# Designing a minibinder against GrpE

Let's begin with a phenylalanine. It sits on a helix of our target, GrpE from Desulfonatronospira, and offers its ring to a binder amid leucines, methionines and tyrosines. Facing it is a 67-residue minibinder that makes contact through two helices.

Here is the target: MSIWSKLAGLFKTSPDRQEDTEEQEEQNDLQVIQEMIRNLQKRERRQAQNIERMLHELGARMDRLQAQMNAGLPMQAITSFTDSLSIYYLRNHESDQALNQVWSRYTALLQEMGIEPILDLKEKFDDTRHHACDTRQHPDYPENTILEVVRPGLMVSGRVTRPAVVVINKPGNGEPGHPEPSLHREQV

And here is the starting binder: MEEEELREKRKKLVKKILEFFKGFYEYLKKELKKEESGEGSGNRSIPKEILELMEKMIKALEKLVKQ

Modelled complex:
């Protein structure tokens, strides 16, 4: 319903008015406008709630389809292998180009299974993805940079099901951390 | 998605995973053999844990493909 339809419906003809009725008509017009604004806000909240419900239902359907796609797969073994390969990859990927190609191919398969490992080495700590188990002082990196991945995390169907266990940077002496180097060819 | 389309897509996925593990397993066996002969570096040492997990994975996937 358009705002013009509401205004037209609220503009009922009134017979004669007293001299003070001009102030009352202005207050009535303001009250009508306020009510229209309130109704628009209520409609927008309802639409937002409907969209949120639809997104939640869509997510649940996608989860069920992914589970059907993965039915019978040895998911515990896949997860264990992924953890081991992730650590091996982090240690060796800068010196082994064949490993980079293997990793790329493997992560594409994981994506088809709805799985993403969380490694994030040399990235900024994010408490929705990582759990800090220790800190280290490294002057070459900003504060809260992930210096080491102790255990990879796991994201399934876009949700973090297991945070990565990491060591983060806390530079000493109150000096601000340095910007992250543009090239990361060495493990920290 | 139709049930048969989902089943076919799942079947392709399982075969892709099996082929990956078989190919990578053979690659890692060759690399381990080189390291045992003293040609590899200590930093490229392939953990035997990875090979053992891959053997178990291949066995499980072959069972699944036969269903």
């Amino acid at each position: 319903m358009s705002i013009w339809s509401k205004l037209a419906g609220l503009f009922k003809t009134s017979p004669d008015r007293q001299e003070d009725t001009e102030e009352q008509e202005e207050q009535n017009d303001l009250q009508v406008i306020q009510e229209m604004i309130r109704n628009l806000q209520k409609r927008e909240r309802r639409q937002a709630q409907n969209i949120e419900r639809m997104l939640h239902e869509l997510g649940a359907r996608m989860d069920r389809l992914q589970a059907q796609m993965n039915a019978g797969l040895p998911m515990q073994a896949i997860t264990s292998f992924t953890d081991s390969l992730s650590i091996y990859y982090l240690r060796n990927h800068e010196s082994d180009q064949a490993l980079n190609q293997v990793w790329s191919r493997y992560t594409a398969l994981l994506q088809e299974m709805g799985i993403e490992p969380i490694l994030d080495l040399k990235e900024k700590f994010d408490d929705t993805r990582h759990h800090a188990c220790d800190t280290r002082q490294h002057p070459d990196y900003p504060e809260n940079t992930i210096l080491e991945v102790v255990r990879p995390g796991l994201m399934v169907s876009g949700r973090v099901t297991r945070p990565a266990v990491v060591v983060i940077n806390k530079p000493g002496n109150g000096e601000p951390g340095h910007p992250e180097p543009s090239l990361h060819r060495e493990q920290v | 998605m139709e049930e048969e389309e989902l089943r076919e897509k799942r079947k392709k996925l399982v075969k892709k995973i099996l082929e990956f593990f078989k190919g990578f397993y053979e690659y890692l066996k060759k690399e381990l053999k080189k390291e045992e002969s003293g040609e590899g570096s200590g930093n490229r040492s392939i953990p035997k844990e990875i090979l053992e997990l891959m053997e178990k994975m291949i066995k499980a996937l072959e069972k699944l493909v036969k269903q």

Everything we say about binding is inferred from computed structures, and nothing has been measured.

Our phenylalanine is the target's Phe81. We compare each variant with the parent sequence, meaning the best design up to that point.

## 1. Lys16 to Arg, Phe20 to Tyr and Met57 to Tyr

It seems from the prediction that this variant binds far less strongly than the parent sequence. In the parent, the binder's Lys16 lies against the target's Leu109 and forms a salt bridge with Glu112. Phe20, also on the first helix, meets Val102, Tyr106 and Leu109, while Met57, on the second, covers Ala77 and Ile78.

All three side chains grow, and the variant finds no reliable placement. Crowding is plausible, but we cannot single out a replacement from this variant alone. We keep the parent.

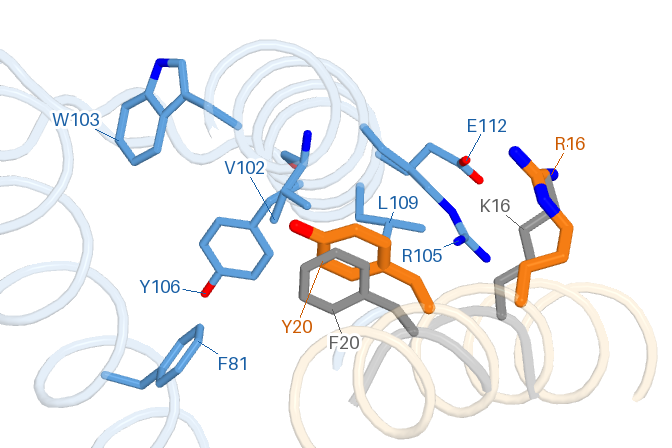
Phe20 to Tyr and Lys16 to Arg, overlaid on the parent's pose, with old side chains in gray, new ones in orange and target residues, including Val102, Tyr106, Leu109 and Glu112, in blue. Here and below, any dashes link polar atoms that lie close in one sampled model; the text follows the consensus of the predictions, so the two can differ.

## 2. Glu31 to Ala

This replacement spares the predicted affinity. Position 31 is on the binder's first helix, and neither glutamate nor alanine makes lasting contact with the target. Removing the charge gains us nothing, so Glu31 stays.

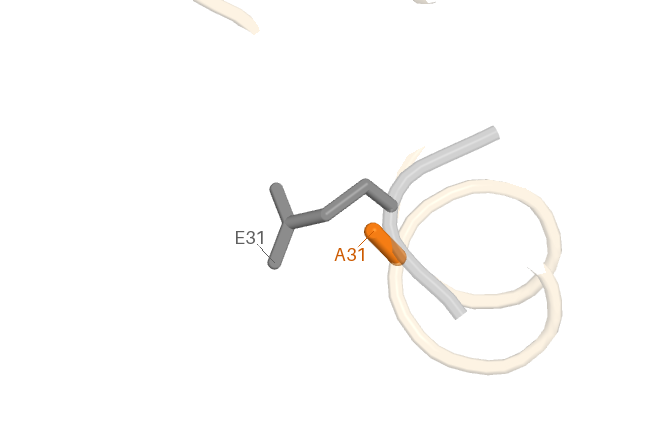
Glu31 to Ala, with no target residue near enough to draw.

## 3. Ser41 to Lys

With lysine here, modelled binding is maintained. We are in the loop between the binder's helices, where even this long, positive side chain finds no steady partner on the target. We retain the serine.

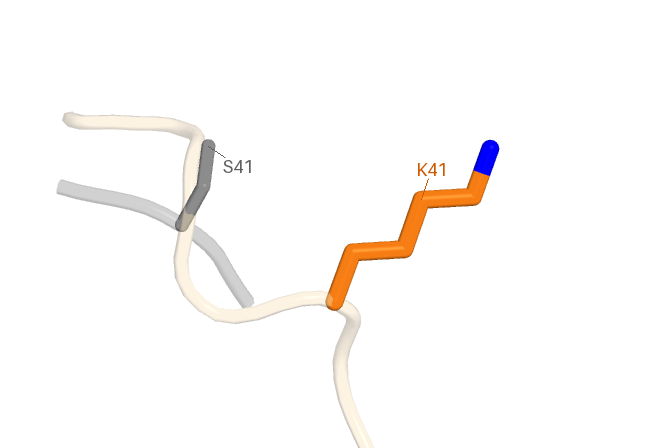
Ser41 to Lys, with the parent overlaid on the new pose and no target residue close by.

## 4. Glu49 to Val

As far as predicted binding goes, this replacement is neutral. We swap an acid on the second helix for a small hydrophobic group, but neither engages the target consistently. The parent stands.

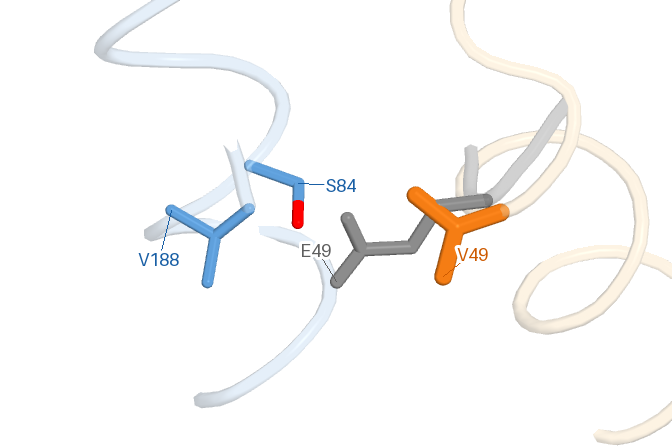
Glu49 to Val, shown with the target's Ser84 and Val188.

## 5. Phe20 to Tyr

The tyrosine variant is expected to bind much more weakly than the parent sequence. Phenylalanine rests against the target's Val102, Tyr106 and Leu109, whereas tyrosine leaves the binder without a dependable pose.

Notice that we have added only a hydroxyl. A buried hydroxyl needs room and a hydrogen-bond partner, and this patch probably fails to supply one or both. That could account for our first variant too, leaving its other replacements unjudged. Phe20 stays.

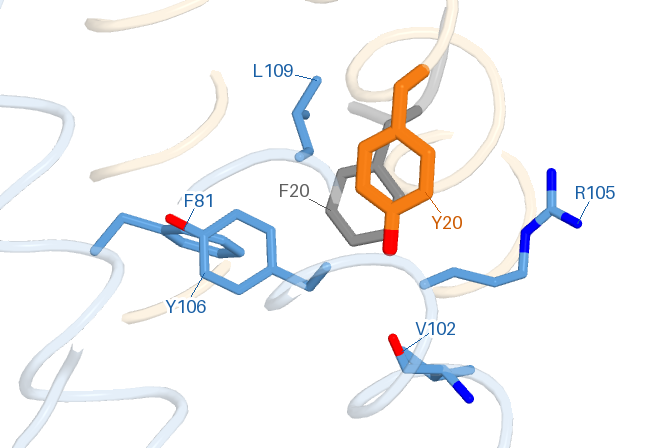
Phe20 to Tyr among the target's Phe81, Val102, Arg105, Tyr106 and Leu109.

## 6. Glu49 to Arg

Reversing this charge leaves computed affinity much as it was. Unlike the glutamate, the arginine just brushes the target's Ser84, and the binder's Arg44 gains a hydrogen bond to Tyr88. So new contacts need not bring an advantage. Position 49 appears tolerant, and we keep glutamate.

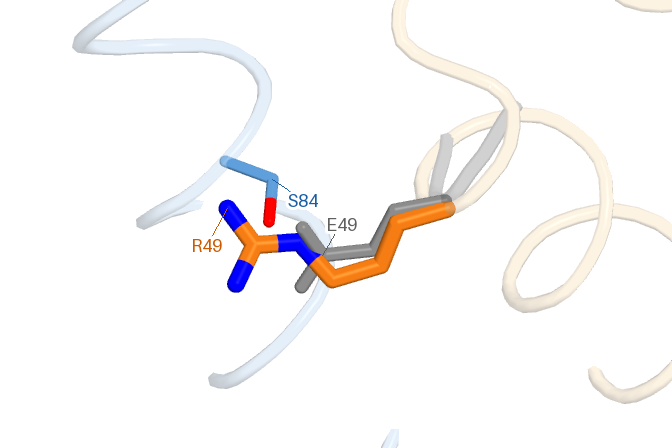
Glu49 to Arg beside the target's Ser84.

## 7. Pro47 to Thr and Ala60 to His

With both replacements applied, predicted binding is enhanced. Early in the second helix, threonine only grazes the target's Tyr88, where proline sat against it. Farther along, histidine preserves alanine's contact with Pro74 and adds a hydrogen bond to the backbone of Gly72. Target loops often leave backbone groups available for just such a partner.

The binder's first helix gains too: Phe20 reaches Phe81, Phe24 reaches Leu99, and Leu28 meets Tyr88. The histidine bond is an attractive explanation, but the replacements come together and share the credit. This variant becomes our parent sequence.

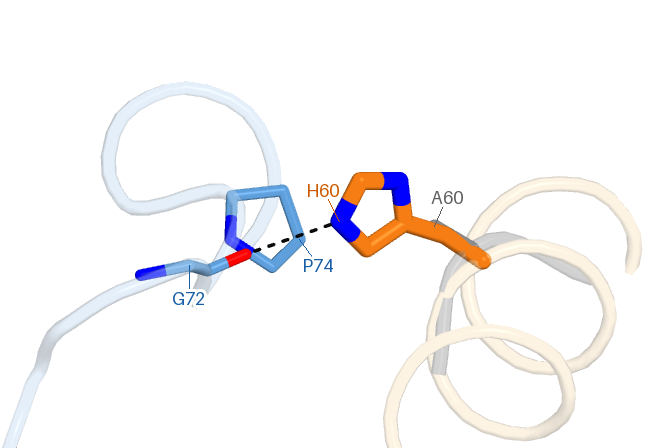
Ala60 to His next to the target's Gly72 and Pro74.

## 8. Leu64 to Met

For modelled binding, this replacement is neutral. Near the end of the second helix, methionine covers the target's Gly72 and Leu73 just as leucine does. Either hydrophobic shape seems to serve, and we stay with leucine.

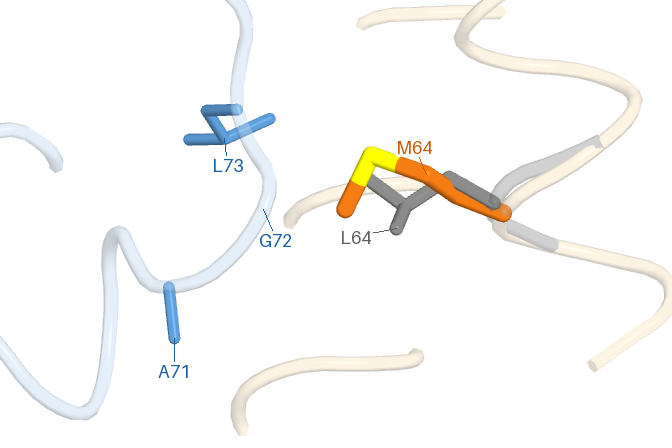
Leu64 to Met alongside the target's Ala71, Gly72 and Leu73.

## 9. Phe24 to Ile, Glu49 to Tyr and His60 to Tyr

This variant seems, by prediction, to bind far less strongly than the parent sequence. In the parent, the binder's Phe24 spans the target's Phe81, Leu85, Leu99 and Val102. Glu49 now hydrogen-bonds to Ser84, and His60 holds the loop at Gly72 and Pro74.

The variant has no convincing docked position. Isoleucine may leave a gap where the ring was, and the tyrosines may not reproduce the hydrogen bonds. We cannot separate those possibilities, and we carry none of these replacements forward.

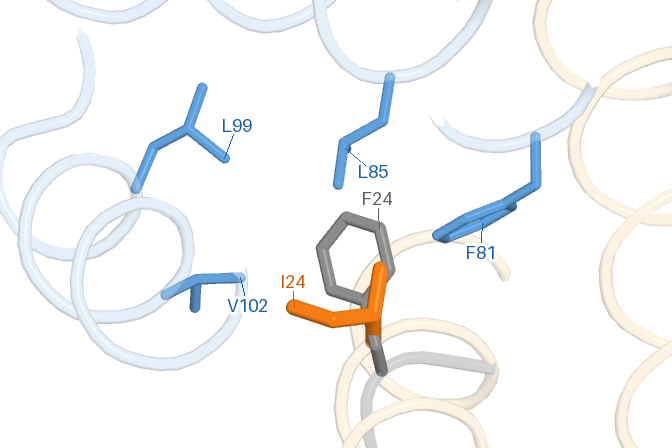
Phe24 to Ile, overlaid on the parent's pose, with the target's Phe81, Leu85, Leu99 and Val102.

## 10. Leu13 to Lys

This replacement severely compromises predicted affinity. On the first helix, leucine nestles against the target's Met69 and Glu112. Lysine gives up that packing and hydrogen-bonds to Asn70 and the backbone of Glu112.

Other contacts shift as well. The binder's Arg10 loses its bond to the backbone of Ala71, and Phe20 trades Phe81 for Arg105. The likely lesson is that the new hydrogen bonds cannot repay the cost of putting a charge into a hydrophobic seat. Leu13 stays.

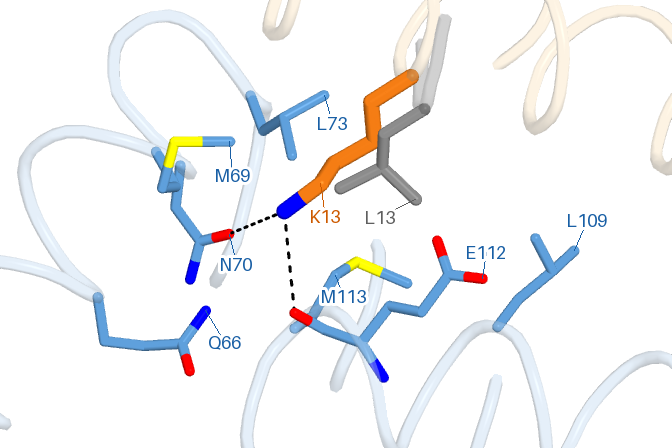
Leu13 to Lys, surrounded by target residues including Met69, Asn70 and Glu112.

## 11. Met57 to Leu

With leucine in place, binding is expected to be enhanced. In the parent, this methionine on the second helix touches the target's Pro74, Ala77 and Ile78. Leucine keeps them all and adds Phe81. Its branched, less flexible side chain probably fits this hydrophobic patch more snugly.

Meanwhile, the binder's Arg10 switches its backbone partner from Ala71 to Gln68, Phe24 loses Leu99, and Glu31 approaches the like-charged Asp96. Those apparent costs do not cancel the gain, and we adopt this variant as the parent.

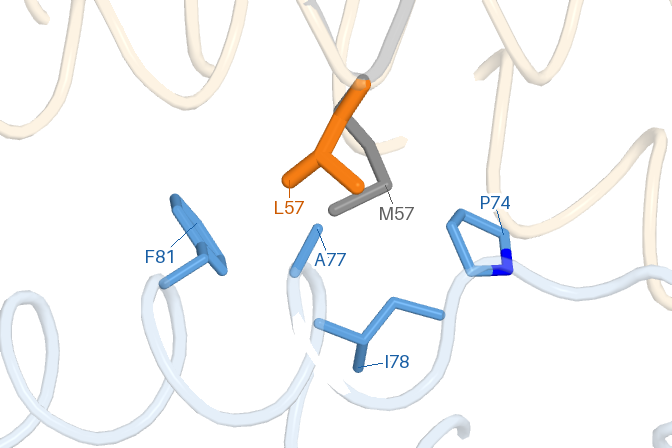
Met57 to Leu against the target's Pro74, Ala77, Ile78 and Phe81.

## 12. Leu28 to Ile, Ile50 to Leu and Leu61 to Ile

As far as computed binding goes, this combination is beneficial. Each replacement merely moves a branch. On the first helix, Ile28 keeps the contact with the target's Tyr88. On the second, Leu50 retains Phe81, Ser84 and Tyr88 and adds Leu85, while Ile61 skims Pro74 and gives up a faint touch on Leu73.

The binder's Leu53 also reaches Phe81, and Arg10 returns from Gln68 to Ala71. Closer packing around Phe81 is a reasonable explanation, though no replacement is tested alone. All three enter the parent sequence.

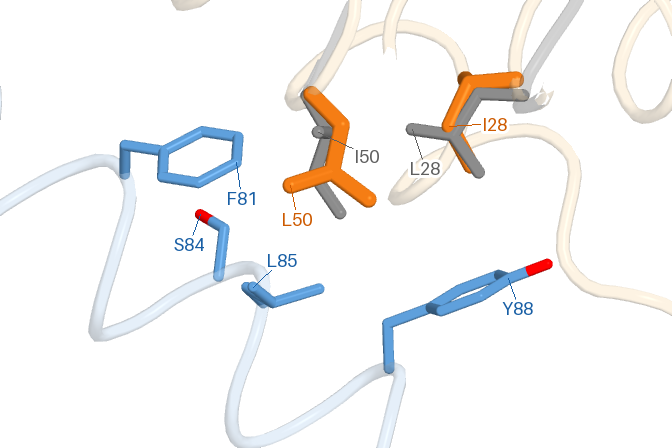
Ile50 to Leu and Leu28 to Ile, with the target's Phe81, Ser84, Leu85 and Tyr88.

## 13. Ile46 to Leu

The leucine variant is predicted to bind about as strongly as the parent sequence. At the start of the second helix, both side chains lie against the target's Ser84, Ile87 and Tyr88. Leucine also reaches Arg91, without evident benefit, so we keep isoleucine.

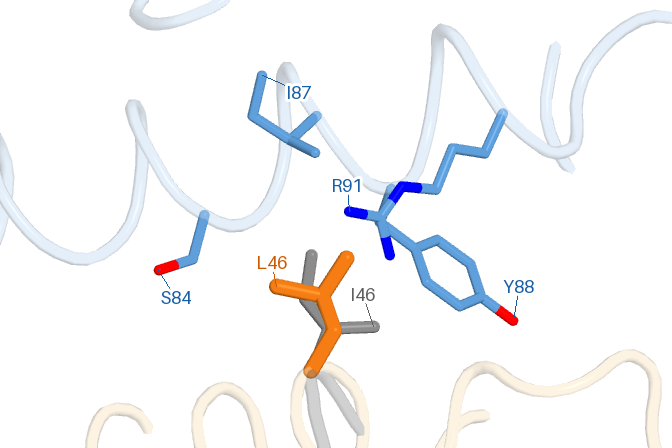
Ile46 to Leu near the target's Ser84, Ile87, Tyr88 and Arg91.

## 14. Leu50 to Asp, Ile61 to Val and Leu64 to Ala

These replacements sharply compromise modelled affinity, and no trustworthy pose emerges. All lie on the second helix. Aspartate puts a charge where leucine meets the target's Phe81, Ser84, Leu85 and Tyr88. Valine shortens a side chain that scarcely reaches Pro74, and alanine removes most of the one covering Gly72 and Leu73.

Burying an acid is the obvious suspect, although the smaller side chains may contribute. The parent stands.

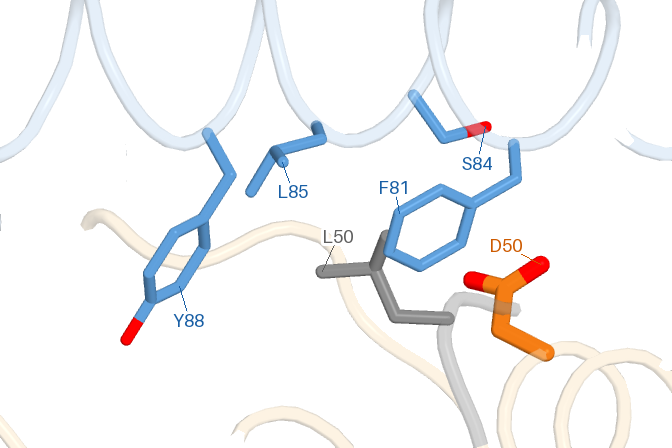
Leu50 to Asp, overlaid on the parent's pose, with the target's Phe81, Ser84, Leu85 and Tyr88.

## 15. Lys9 to Arg

With arginine here, predicted binding is maintained. Both residues lean on the target's Met69 from the first helix, presumably through their hydrocarbon stems, so the charged tip may matter little. We keep lysine.

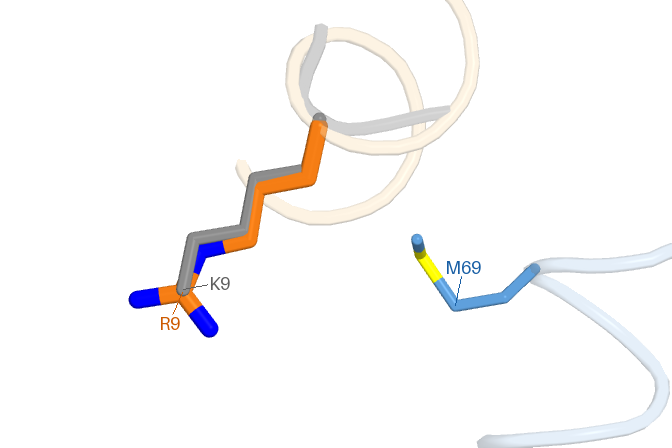
Lys9 to Arg beside the target's Met69.

## What this target wants

Our best design is variant 12, which carries Ile28, Thr47, Leu50, Leu57, His60 and Ile61. It is predicted to bind far better than the starting binder, with a confidently modelled interface.

Here is its sequence: MEEEELREKRKKLVKKILEFFKGFYEYIKKELKKEESGEGSGNRSITKELLELMEKLIKHIEKLVKQ

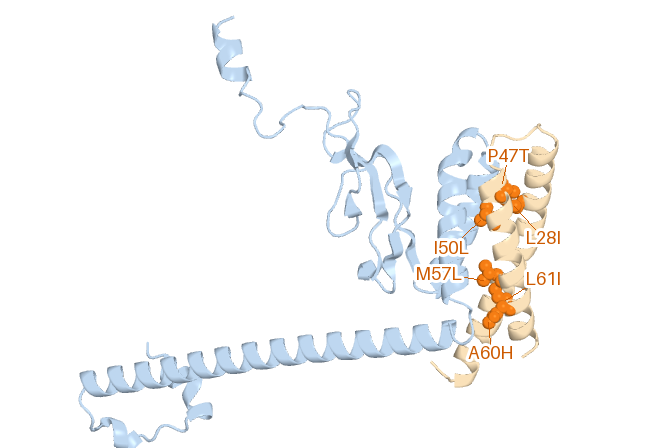
The final complex, with the target in pale blue, the binder in pale orange and side chains that differ from the start as orange spheres.

The predictions favor a hydrophobic core around the target's Phe81. The binder's first helix supplies phenylalanines at 20, 21 and 24, and its second supplies Leu50, Leu53, Met54 and Leu57. Leu13 and Ile17 extend that surface toward the target's Met69 and Met113, while Ile28 and Ile46 meet Tyr88.

Around this core, the favored design places polar groups with definite partners. The binder's Lys16 pairs with Glu112, Arg10 and His60 bond to the backbone of Ala71 and Gly72, and Tyr27, Asn43 and Glu49 bond to Asp96, Asn92 and Ser84. Binder positions 9, 31, 41, 46, 49 and 64 tolerate the single replacements we have seen.

The predictions argue most directly against a hydroxyl on the ring at 20 and a lysine at 13. Less certainly, they discourage losing the ring at 24 or putting an acid at 50. Above all, they favor well-fitted, nonpolar side chains in the core, with charges kept to the rim.